# Editing an antibody against Csm2

A phenylalanine on a helix near the C-terminus of Csm2, a CRISPR system Cms protein from Enterococcus italicus, meets both chains of the starting antibody Fv.

Target: MELAKTKTGEMIDLNFARKVVEENKRVKDNRGRQEIVLFNGLTTSKLRNLLELINHVYTKVYNSDDTTLSEDVRDELEYLKVKFAYESGREPAVRTFIEKTYVDKLVDVVLKKNTKKIFLDYCKYFEALVAYAKFYRMGD

Starting design: VH: QITLKESGPTLVKPTQTLTLTCTVSGFSLSTSVINWIRQPPGKALEWLGVIWENGKKNYNAAFMSRLTITKDNSKNQVVLTMNNMDPVDTATYYCARIDLENMIIALAYWGQGTLVTVSS VL: DIQMTQSPSSLSASVGDRVTITCKASQDVYLLLAWYQQKPGKAPKLLIYDASSRATGVPDRFSGSGYGTDFTFTISSLQPEDIATYFCQQLWDVPFTFGQGTKLEIK

Folding the sequences together gives this model.
């Protein structure tokens, strides 16, 4: 899996997913209790809501026999960018998550390459972010 | 030179309480995730529970009523307490560490294990 | 709880053979799957984490693949020192359950 490079030239892959979650993990002391804070306050509920935006499109592409993306799927991917922008405007933690992980900009990479394979790799990347974030929060 | 070592009694009578201590070195417990696992002779590994860096715990539901995990960061010790021991609890008991400093979500470091026999 | 089912339960192979062990999760564990080697009388040793990443010092002949529910562990060319029991473990959700193990013997 090699989706794209960051502004600093780092490959966006599963190792990057692991690193970016760890780099955005902080421990806060709340009245003698240590809490794990991800992406300046991203909640588990919000993270799952973001994943649900992708799962709808995933089902359509996974069940398709085509090696390219249909016009319908491409339209849903354009709308996904609008949904990410909306959530970023509402929640600073979601903005931090999207900016640090490139999940919105990677949609443009998927649209440009226009293959089932790159879209499924994008989904695996996003699911890996969710998996790592969930694991780091299990102690909360 | 990360190490974990289990210590405690090797023989326990039925109904007694088992207390095992995992003594660690080469890392800080305040940033570590420590698991307890057991293995009955000739059988599969059985996950017992975890204590997270902040002291929160999760237990396997099968043992939840009689299992307690605690830690003392200043003593580098994690303690397993299991009440009401039975001969079926005869097993080798391990403590093991998830290595989050190197981003390894797996049991990267294991103690040598200690065999606990539960018998009259 | 997430059940982990390994196949086969035991396996006999010759030195130099390609060995494959599978692990199936009862629900999606994403990439959070580990493989361990346990030699008789010893603690388990981590071989593979995140489904496909080799732990430090693990020889190239050991590999893992898979995602979601279906995972494969492979020894590309079996060596005599690979006699052991192999376990998978999911780390997606507590309890962090293990597979029942696969006992590997040399013919």
């Amino acid at each position: 899996m090699e989706l794209a490079k960051t502004k600093t030239g780092e490959m966006i892959d599963l190792n990057f997913a692991r690193k970016v979650v760890e780099e955005n993990k902080r421990v806060k002391d709340n009245r003698g209790r240590q809490e794990i804070v991800l992406f300046n306050g991203l909640t588990t509920s919000k993270l799952r809501n973001l994943l649900e935006l992708i799962n709808h499109v995933y089902t359509k592409v996974y069940n398709s026999d085509d090696t390219t993306l249909s016009e319908d799927v491409r339209d849903e991917l354009e709308y996904l960018k609008v949904k990410f922008a909306y959530e970023s405007g509402r929640e600073p933690a979601v903005r931090t998550f999207i900016e640090k992980t490139y999940v919105d900009k990677l949609v443009d990479v998927v649209l440009k390459k226009n293959t089932k394979k790159i879209f499924l790799d994008y989904c695996k990347y996003f699911e890996a972010l969710v998996a790592y974030a969930k694991f780091y929060r299990m102690g909360d | 030179q990360i190490t974990l070592k289990e210590s405690g009694p090797t023989l326990v009578k039925p109904t007694q309480t088992l207390t095992l201590t995992c003594t660690v070195s080469g890392f800080s417990l305040s940033t570590s995730v420590i698991n307890w696992i057991r293995q009955p002779p000739g059988k599969a590994l059985e996950w017992l529970g975890v204590i997270w860096e902040n002291g929160k715990k999760n237990y396997n539901a099968a043992f939840m009523s009689r299992l307690t995990i605690t830690k003392d960061n200043s003593k580098n010790q994690v303690v397993l307490t299991m009440n009401n021991m039975d001969p079926v609890d005869t097993a080798t008991y391990y403590c093991a560490r998830i290595d989050l400093e190197n981003m390894i979500i797996a049991l990267a470091y294991w103690g040598q294990g200690t065999l606990v026999t539960v018998s009259s | 709880d997430i059940q982990m089912t390994q196949s086969p339960s035991s396996l006999s192979a010759s030195v130099g053979d390609r060995v494959t062990i599978t692990c199936k999760a009862s629900q999606d564990v994403y990439l959070l799957l580990a493989w361990y080697q346990q030699k008789p009388g010893k603690a388990p040793k981590l071989l593979i984490y995140d489904a496909s990443s080799r732990a430090t010092g693990v020889p190239d002949r050991f590999s893992g693949s898979g995602y979601g529910t279906d995972f494969t562990f492979t020894i590309s060319s079996l060596q005599p020192e690979d006699i052991a029991t192999y376990f998978c473990q999911q780390l997606w959700d507590v309890p962090f359950t293990f597979g029942q193990g696969t006992k590997l013997e040399i013919k």

All structures and binding effects here are model predictions, and experiments might show otherwise. Numbering is sequential along each chain. Antibody residues are marked heavy or light, and unmarked residues belong to the target.

## Step 1: light L31S, L32Q and F96Y

In CDR-L1, light Leu31 touches Ala128 and Tyr132, and light Leu32 touches Ala131, Tyr132 and Phe135. Light Phe96 (CDR-L3) meets Phe135 and Met138. How do more polar replacements fare?

Prediction: They rank lower, and the start remains the running best. No reliable pose emerges, perhaps because this surface needs nonpolar partners.

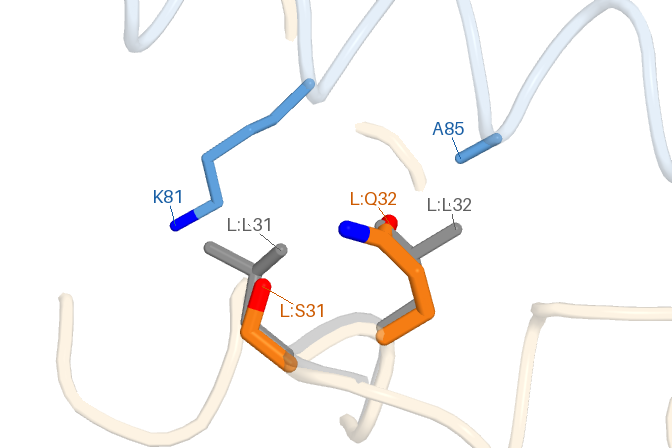
Light L32Q and L31S near Lys81 and Ala85, with the old binder overlaid on the new pose, old side chains gray, new ones orange and target residues blue. Dashes in these pictures mark polar contacts in a single prediction; the text follows the consensus of the predictions, so the two can differ.

## Step 2: heavy M103Y, light S53E and W92E

Heavy Met103 (CDR-H3) touches Arg18 and Lys19, light Ser53 (CDR-L2) grazes Arg18, and light Trp92 (CDR-L3) meets Ala131 and Lys134. What do a tyrosine and two glutamates change?

Prediction: The rank holds about level, and the edits are dropped. Heavy Tyr103 adds Glu22, light Glu53 stays peripheral, and light Glu92 forms a salt bridge with Lys134 but leaves Ala131. Gains and losses may cancel.

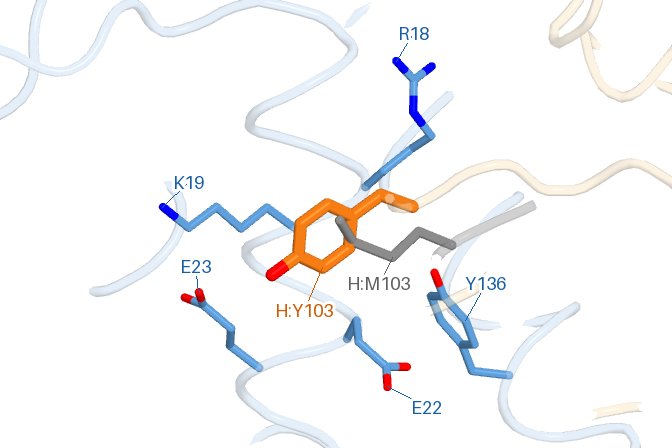
Heavy M103Y with Arg18, Lys19 and Glu22.

## Step 3: light Y30L

Light Tyr30 (CDR-L1) lies against Glu127 and Ala131. How does leucine compare?

Prediction: It comes out ahead and joins the running best. Light Leu30 touches only Ala131, so the contacts leave the gain unexplained.

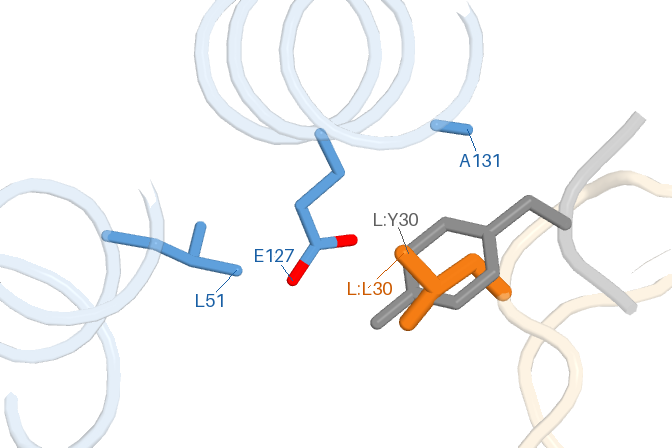
Light Y30L with Leu51, Glu127 and Ala131.

## Step 4: heavy N54L, K56W and M103N

In CDR-H2, heavy Asn54 hydrogen-bonds to the backbone of Gly139, and heavy Lys56 to that of Met138 and Asp140. Heavy Met103 touches Arg18 and Tyr136. What follows from replacing them?

Prediction: Predicted affinity hardly moves, and the running best stands. Heavy Leu54 reaches Val27 and Gln34, heavy Trp56 reaches Arg33, and heavy Asn103 bonds to Tyr136, possibly offsetting the lost backbone bonds.

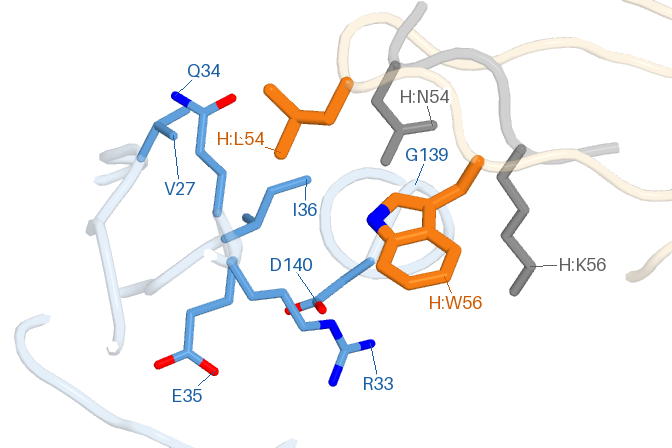
Heavy K56W and N54L with Val27, Arg33, Gln34 and Gly139.

## Step 5: heavy I98R and I105D, light L32F

In CDR-H3, heavy Ile98 and Ile105 both touch Phe135, the latter also Tyr132. Light Leu32 meets Ala131. How do two charges and a ring fare?

Prediction: The design ranks far lower and is discarded. Its pose is uncertain, and burying charges beside Phe135 is a plausible cost.

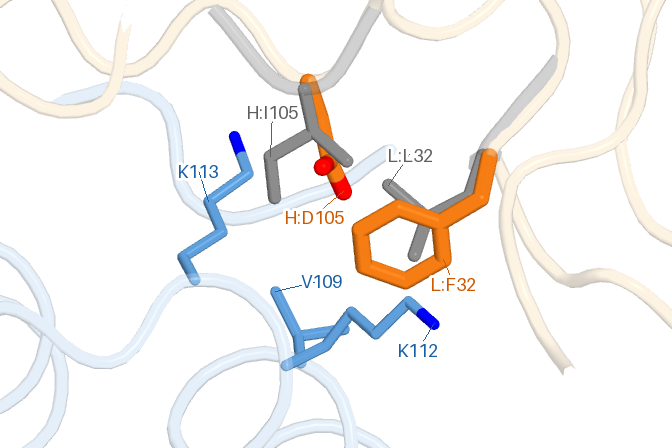
Light L32F and heavy I105D near Val109, Lys112 and Lys113, with the old binder overlaid.

## Step 6: heavy N54S, light L30F and L31P

Heavy Asn54 bonds to Gly139, light Leu30 touches Ala131, and light Leu31 touches Ala128. What do serine, phenylalanine and proline do?

Prediction: Predicted affinity rises sharply, and all three carry forward. Heavy Ser54 keeps the bond, light Phe30 adds Glu127, and light Pro31 adds Tyr132. CDR-L1 may fit the helix better, though no single edit can be credited.

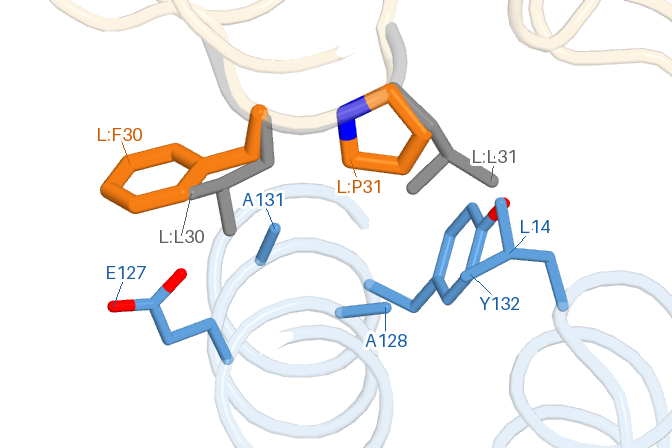
Light L31P and L30F near Glu127, Ala128 and Tyr132, with the old binder overlaid.

## Step 7: heavy W52Y and S54Y, light D50T

Heavy Trp52 (CDR-H2) covers Phe135, Met138 and Gly139, and heavy Ser54 bonds to Gly139. Light Asp50 (CDR-L2) forms a salt bridge with Arg18 and a hydrogen bond with Tyr132. How do the replacements compare?

Prediction: They come out far behind and are dropped. Heavy Tyr52 misses Phe135, heavy Tyr54 turns to Val27, Gln34 and Ile36, and light Thr50 merely rests on Tyr132. Lost packing and polar bonds probably both matter.

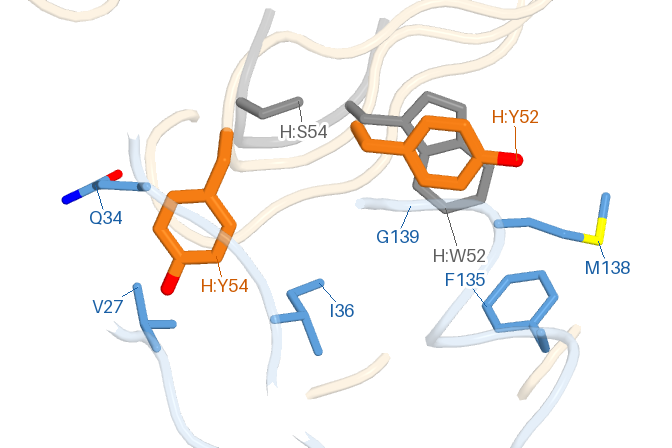
Heavy W52Y and S54Y with Val27, Gln34, Phe135 and Met138.

## Step 8: heavy K56Q

Heavy Lys56 bonds to the backbone of Met138 and Asp140. What happens with a neutral glutamine?

Prediction: Predicted affinity falls, so lysine stays. Heavy Gln56 bonds to Arg33 instead, while touching Gly139 and Asp140. The backbone bonds seem useful, and the companion edits in step 4 may have masked their loss.

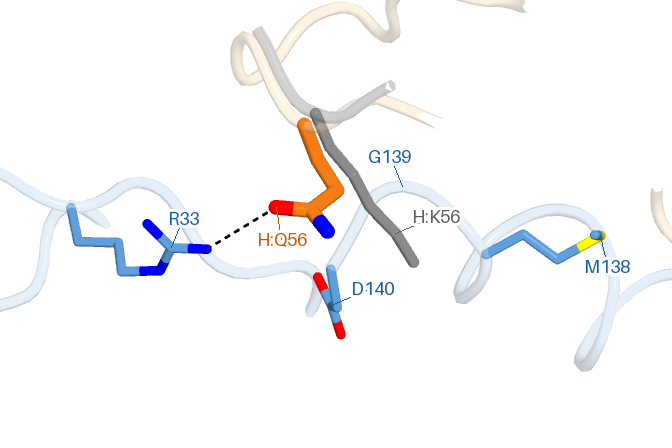
Heavy K56Q with Arg33, Met138, Gly139 and Asp140.

## Step 9: heavy K56M, light P31F and F96L

Heavy Lys56 bonds to the target's tail, light Pro31 touches Ala128 and Tyr132, and light Phe96 meets Phe135 and Met138. Where do these hydrophobic replacements rank?

Prediction: Far lower, and none is kept. The pose shifts, with heavy Met56 at Gln34 and Ile36, light Phe31 off Tyr132, and light Leu96 off Phe135. Several anchors seem to loosen together.

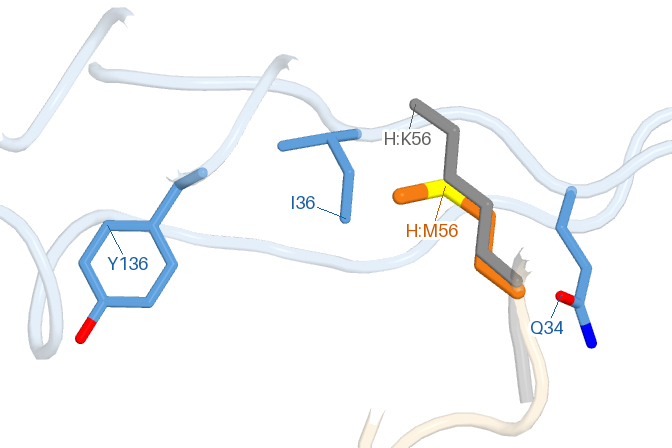
Heavy K56M near Gln34, Ile36 and Tyr136, with the old binder overlaid.

## Step 10: heavy L100K, light F30K and F96I

Heavy Leu100 (CDR-H3) touches Phe135 and Tyr136, light Phe30 meets Glu127 and Ala131, and light Phe96 covers Phe135 and Met138. What do two lysines and an isoleucine bring?

Prediction: A steep fall in predicted affinity leaves the running best unchanged. Heavy Lys100 keeps both neighbours and light Lys30 pairs with Glu127, but light Ile96 makes no lasting contact. The missing ring or the charge beside Phe135 could be responsible.

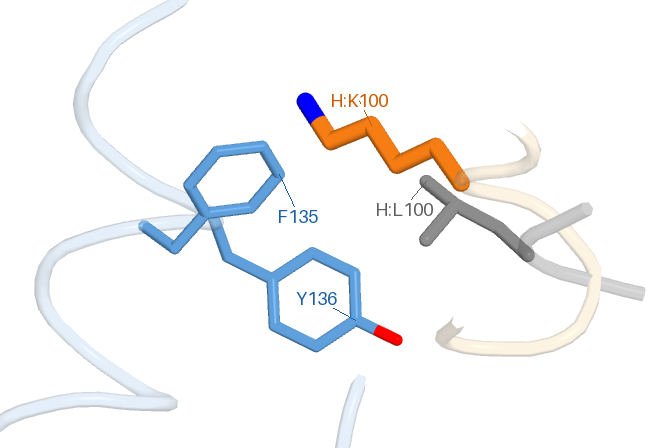
Heavy L100K with Phe135 and Tyr136.

## Step 11: heavy M103D, light D50W and W92E

Heavy Met103 lies along Arg18, Lys19 and Glu22, light Asp50 bonds to Arg18 and Tyr132, and light Trp92 meets Ala131 and Lys134. What does redistributing negative charge do?

Prediction: The variant comes out far behind and is set aside. In a shifted pose, heavy Asp103 pairs with Arg18, light Glu92 pairs with Lys134, and light Trp50 covers Leu14, Ala128, Ala131 and Tyr132. Its bulk may displace the antibody.

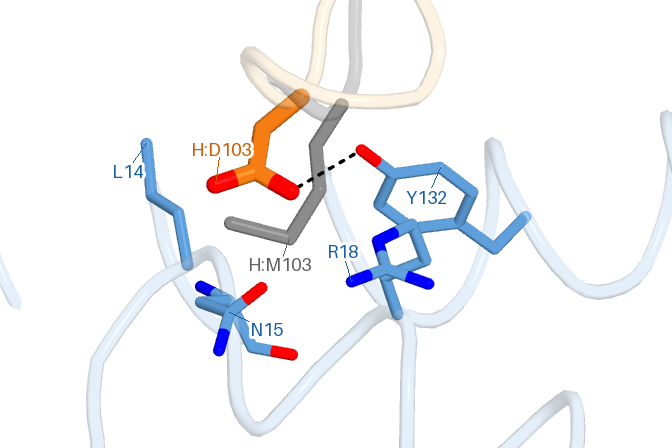
Heavy M103D near Asn15, Arg18 and Tyr132, with the old binder overlaid.

## Step 12: light A51I, W92F and V94L

Light Ala51 (CDR-L2) has no stable target contact. In CDR-L3, light Trp92 touches Ala131 and Lys134, and light Val94 touches Met138. Does resizing them matter?

Prediction: The design ranks far higher and becomes the running best. Light Phe92 and Leu94 keep the same partners, and light Ile51 still has none. A snugger fit is possible, but the contacts do not settle the cause.

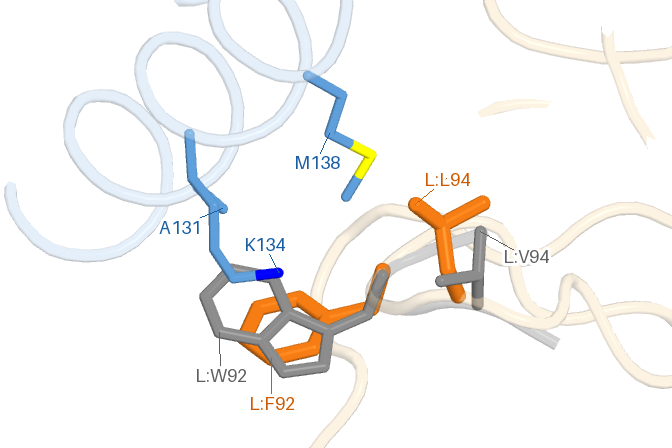
Light W92F and V94L with Ala131, Lys134 and Met138.

## Step 13: heavy K56W, light D50V and D93M

Heavy Lys56 bonds to the tail, light Asp50 pairs with Arg18, and light Asp93 (CDR-L3) pairs with Lys134. How do uncharged replacements fare?

Prediction: Predicted affinity falls sharply, and the edits are dropped. Heavy Trp56 only rests on Gly139 and Asp140, while light Val50 and Met93 scarcely reach the target. The lost salt bridges and hydrogen bonds are the likely cost.

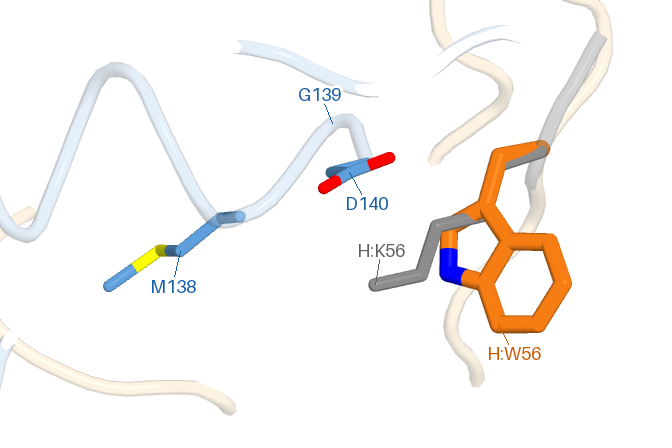
Heavy K56W with Met138, Gly139 and Asp140.

## Step 14: light F30Y, D50W and D93P

Light Phe30 touches Lys124, Glu127 and Ala128, while light Asp50 and Asp93 pair with Arg18 and Lys134. What do tyrosine, tryptophan and proline change?

Prediction: This design ranks far below the running best, which stands. The antibody moves, with light Tyr30 bonding to Glu127, light Trp50 covering Ala128, Ala131 and Tyr132, and light Pro93 grazing Met138. Losing both salt bridges probably contributes again.

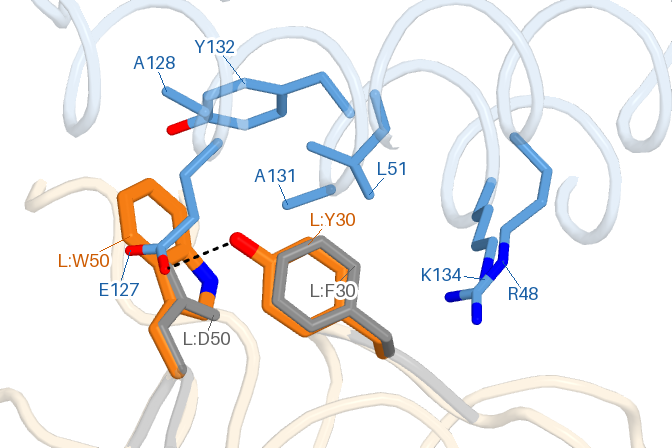
Light F30Y and D50W near Glu127, Ala131 and Tyr132, with the old binder overlaid.

## Step 15: light L94F

Light Leu94 rests on Met138. Does a ring make a difference?

Prediction: The two come out about even, and leucine stays. Light Phe94 also touches Met138, suggesting that either hydrophobic side chain serves.

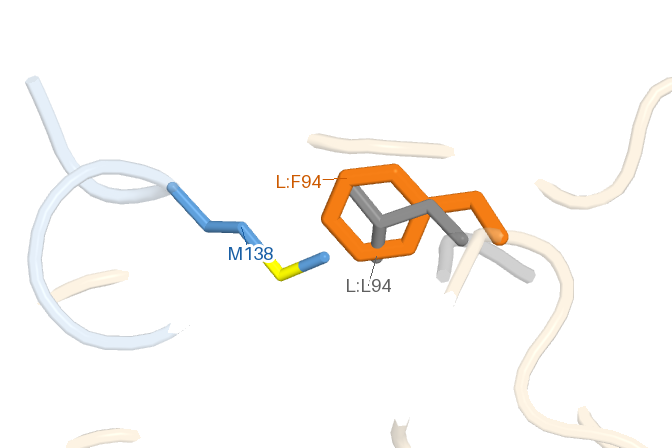
Light L94F with Met138.

## Step 16: heavy W52I and K56N, light D93V

Heavy Trp52 covers Phe135, Met138 and Gly139, heavy Lys56 bonds to the tail, and light Asp93 pairs with Lys134. How does this combination compare?

Prediction: It comes out far behind and is not kept. Heavy Ile52 loses Phe135, heavy Asn56 bonds to Gly139 instead, and light Val93 touches Lys134 without a salt bridge. Each change may contribute.

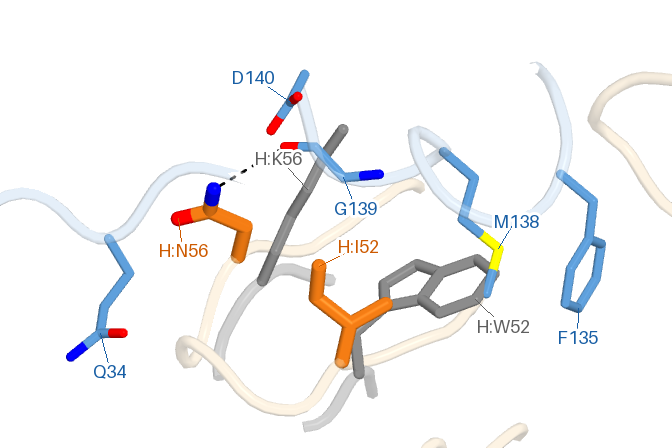
Heavy K56N and W52I with Phe135, Met138, Gly139 and Asp140.

## The overall best and what the predictions favor

The best design combines steps 3, 6 and 12 and ranks far above the start in predicted affinity. It carries heavy N54S and light Y30F, L31P, A51I, W92F and V94L.

Final design: VH: QITLKESGPTLVKPTQTLTLTCTVSGFSLSTSVINWIRQPPGKALEWLGVIWESGKKNYNAAFMSRLTITKDNSKNQVVLTMNNMDPVDTATYYCARIDLENMIIALAYWGQGTLVTVSS VL: DIQMTQSPSSLSASVGDRVTITCKASQDVFPLLAWYQQKPGKAPKLLIYDISSRATGVPDRFSGSGYGTDFTFTISSLQPEDIATYFCQQLFDLPFTFGQGTKLEIK

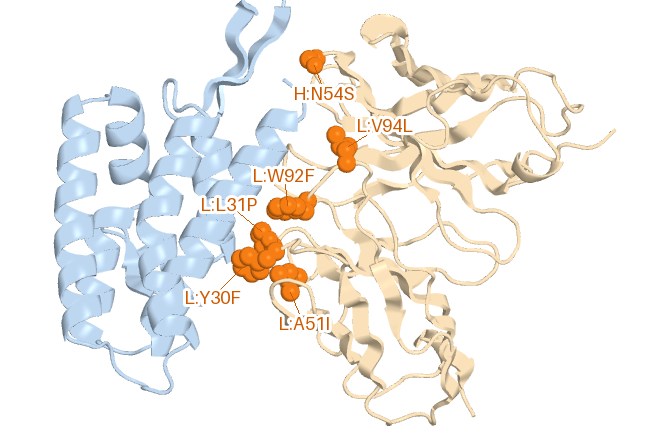
The final complex, with the target pale blue, the binder pale orange and side chains that differ from the start as orange spheres.

The predictions favor a nonpolar core around Phe135 and Met138: aromatic rings at heavy 52 and light 96, aliphatic side chains at heavy 98, heavy 105 and light 32, and leucine or phenylalanine at light 94. Along the helix, they favor light Phe30, Pro31 and Phe92.

Around that core, they favor light Asp50 for Arg18 and Tyr132, light Asp93 for Lys134, and hydrogen-bond donors, heavy Ser54 and Lys56, for the tail's backbone.

Designs that put charge beside Phe135, shrink the core rings or remove those aspartates rank far lower. Such changes look best avoided, although each was tried only alongside other edits.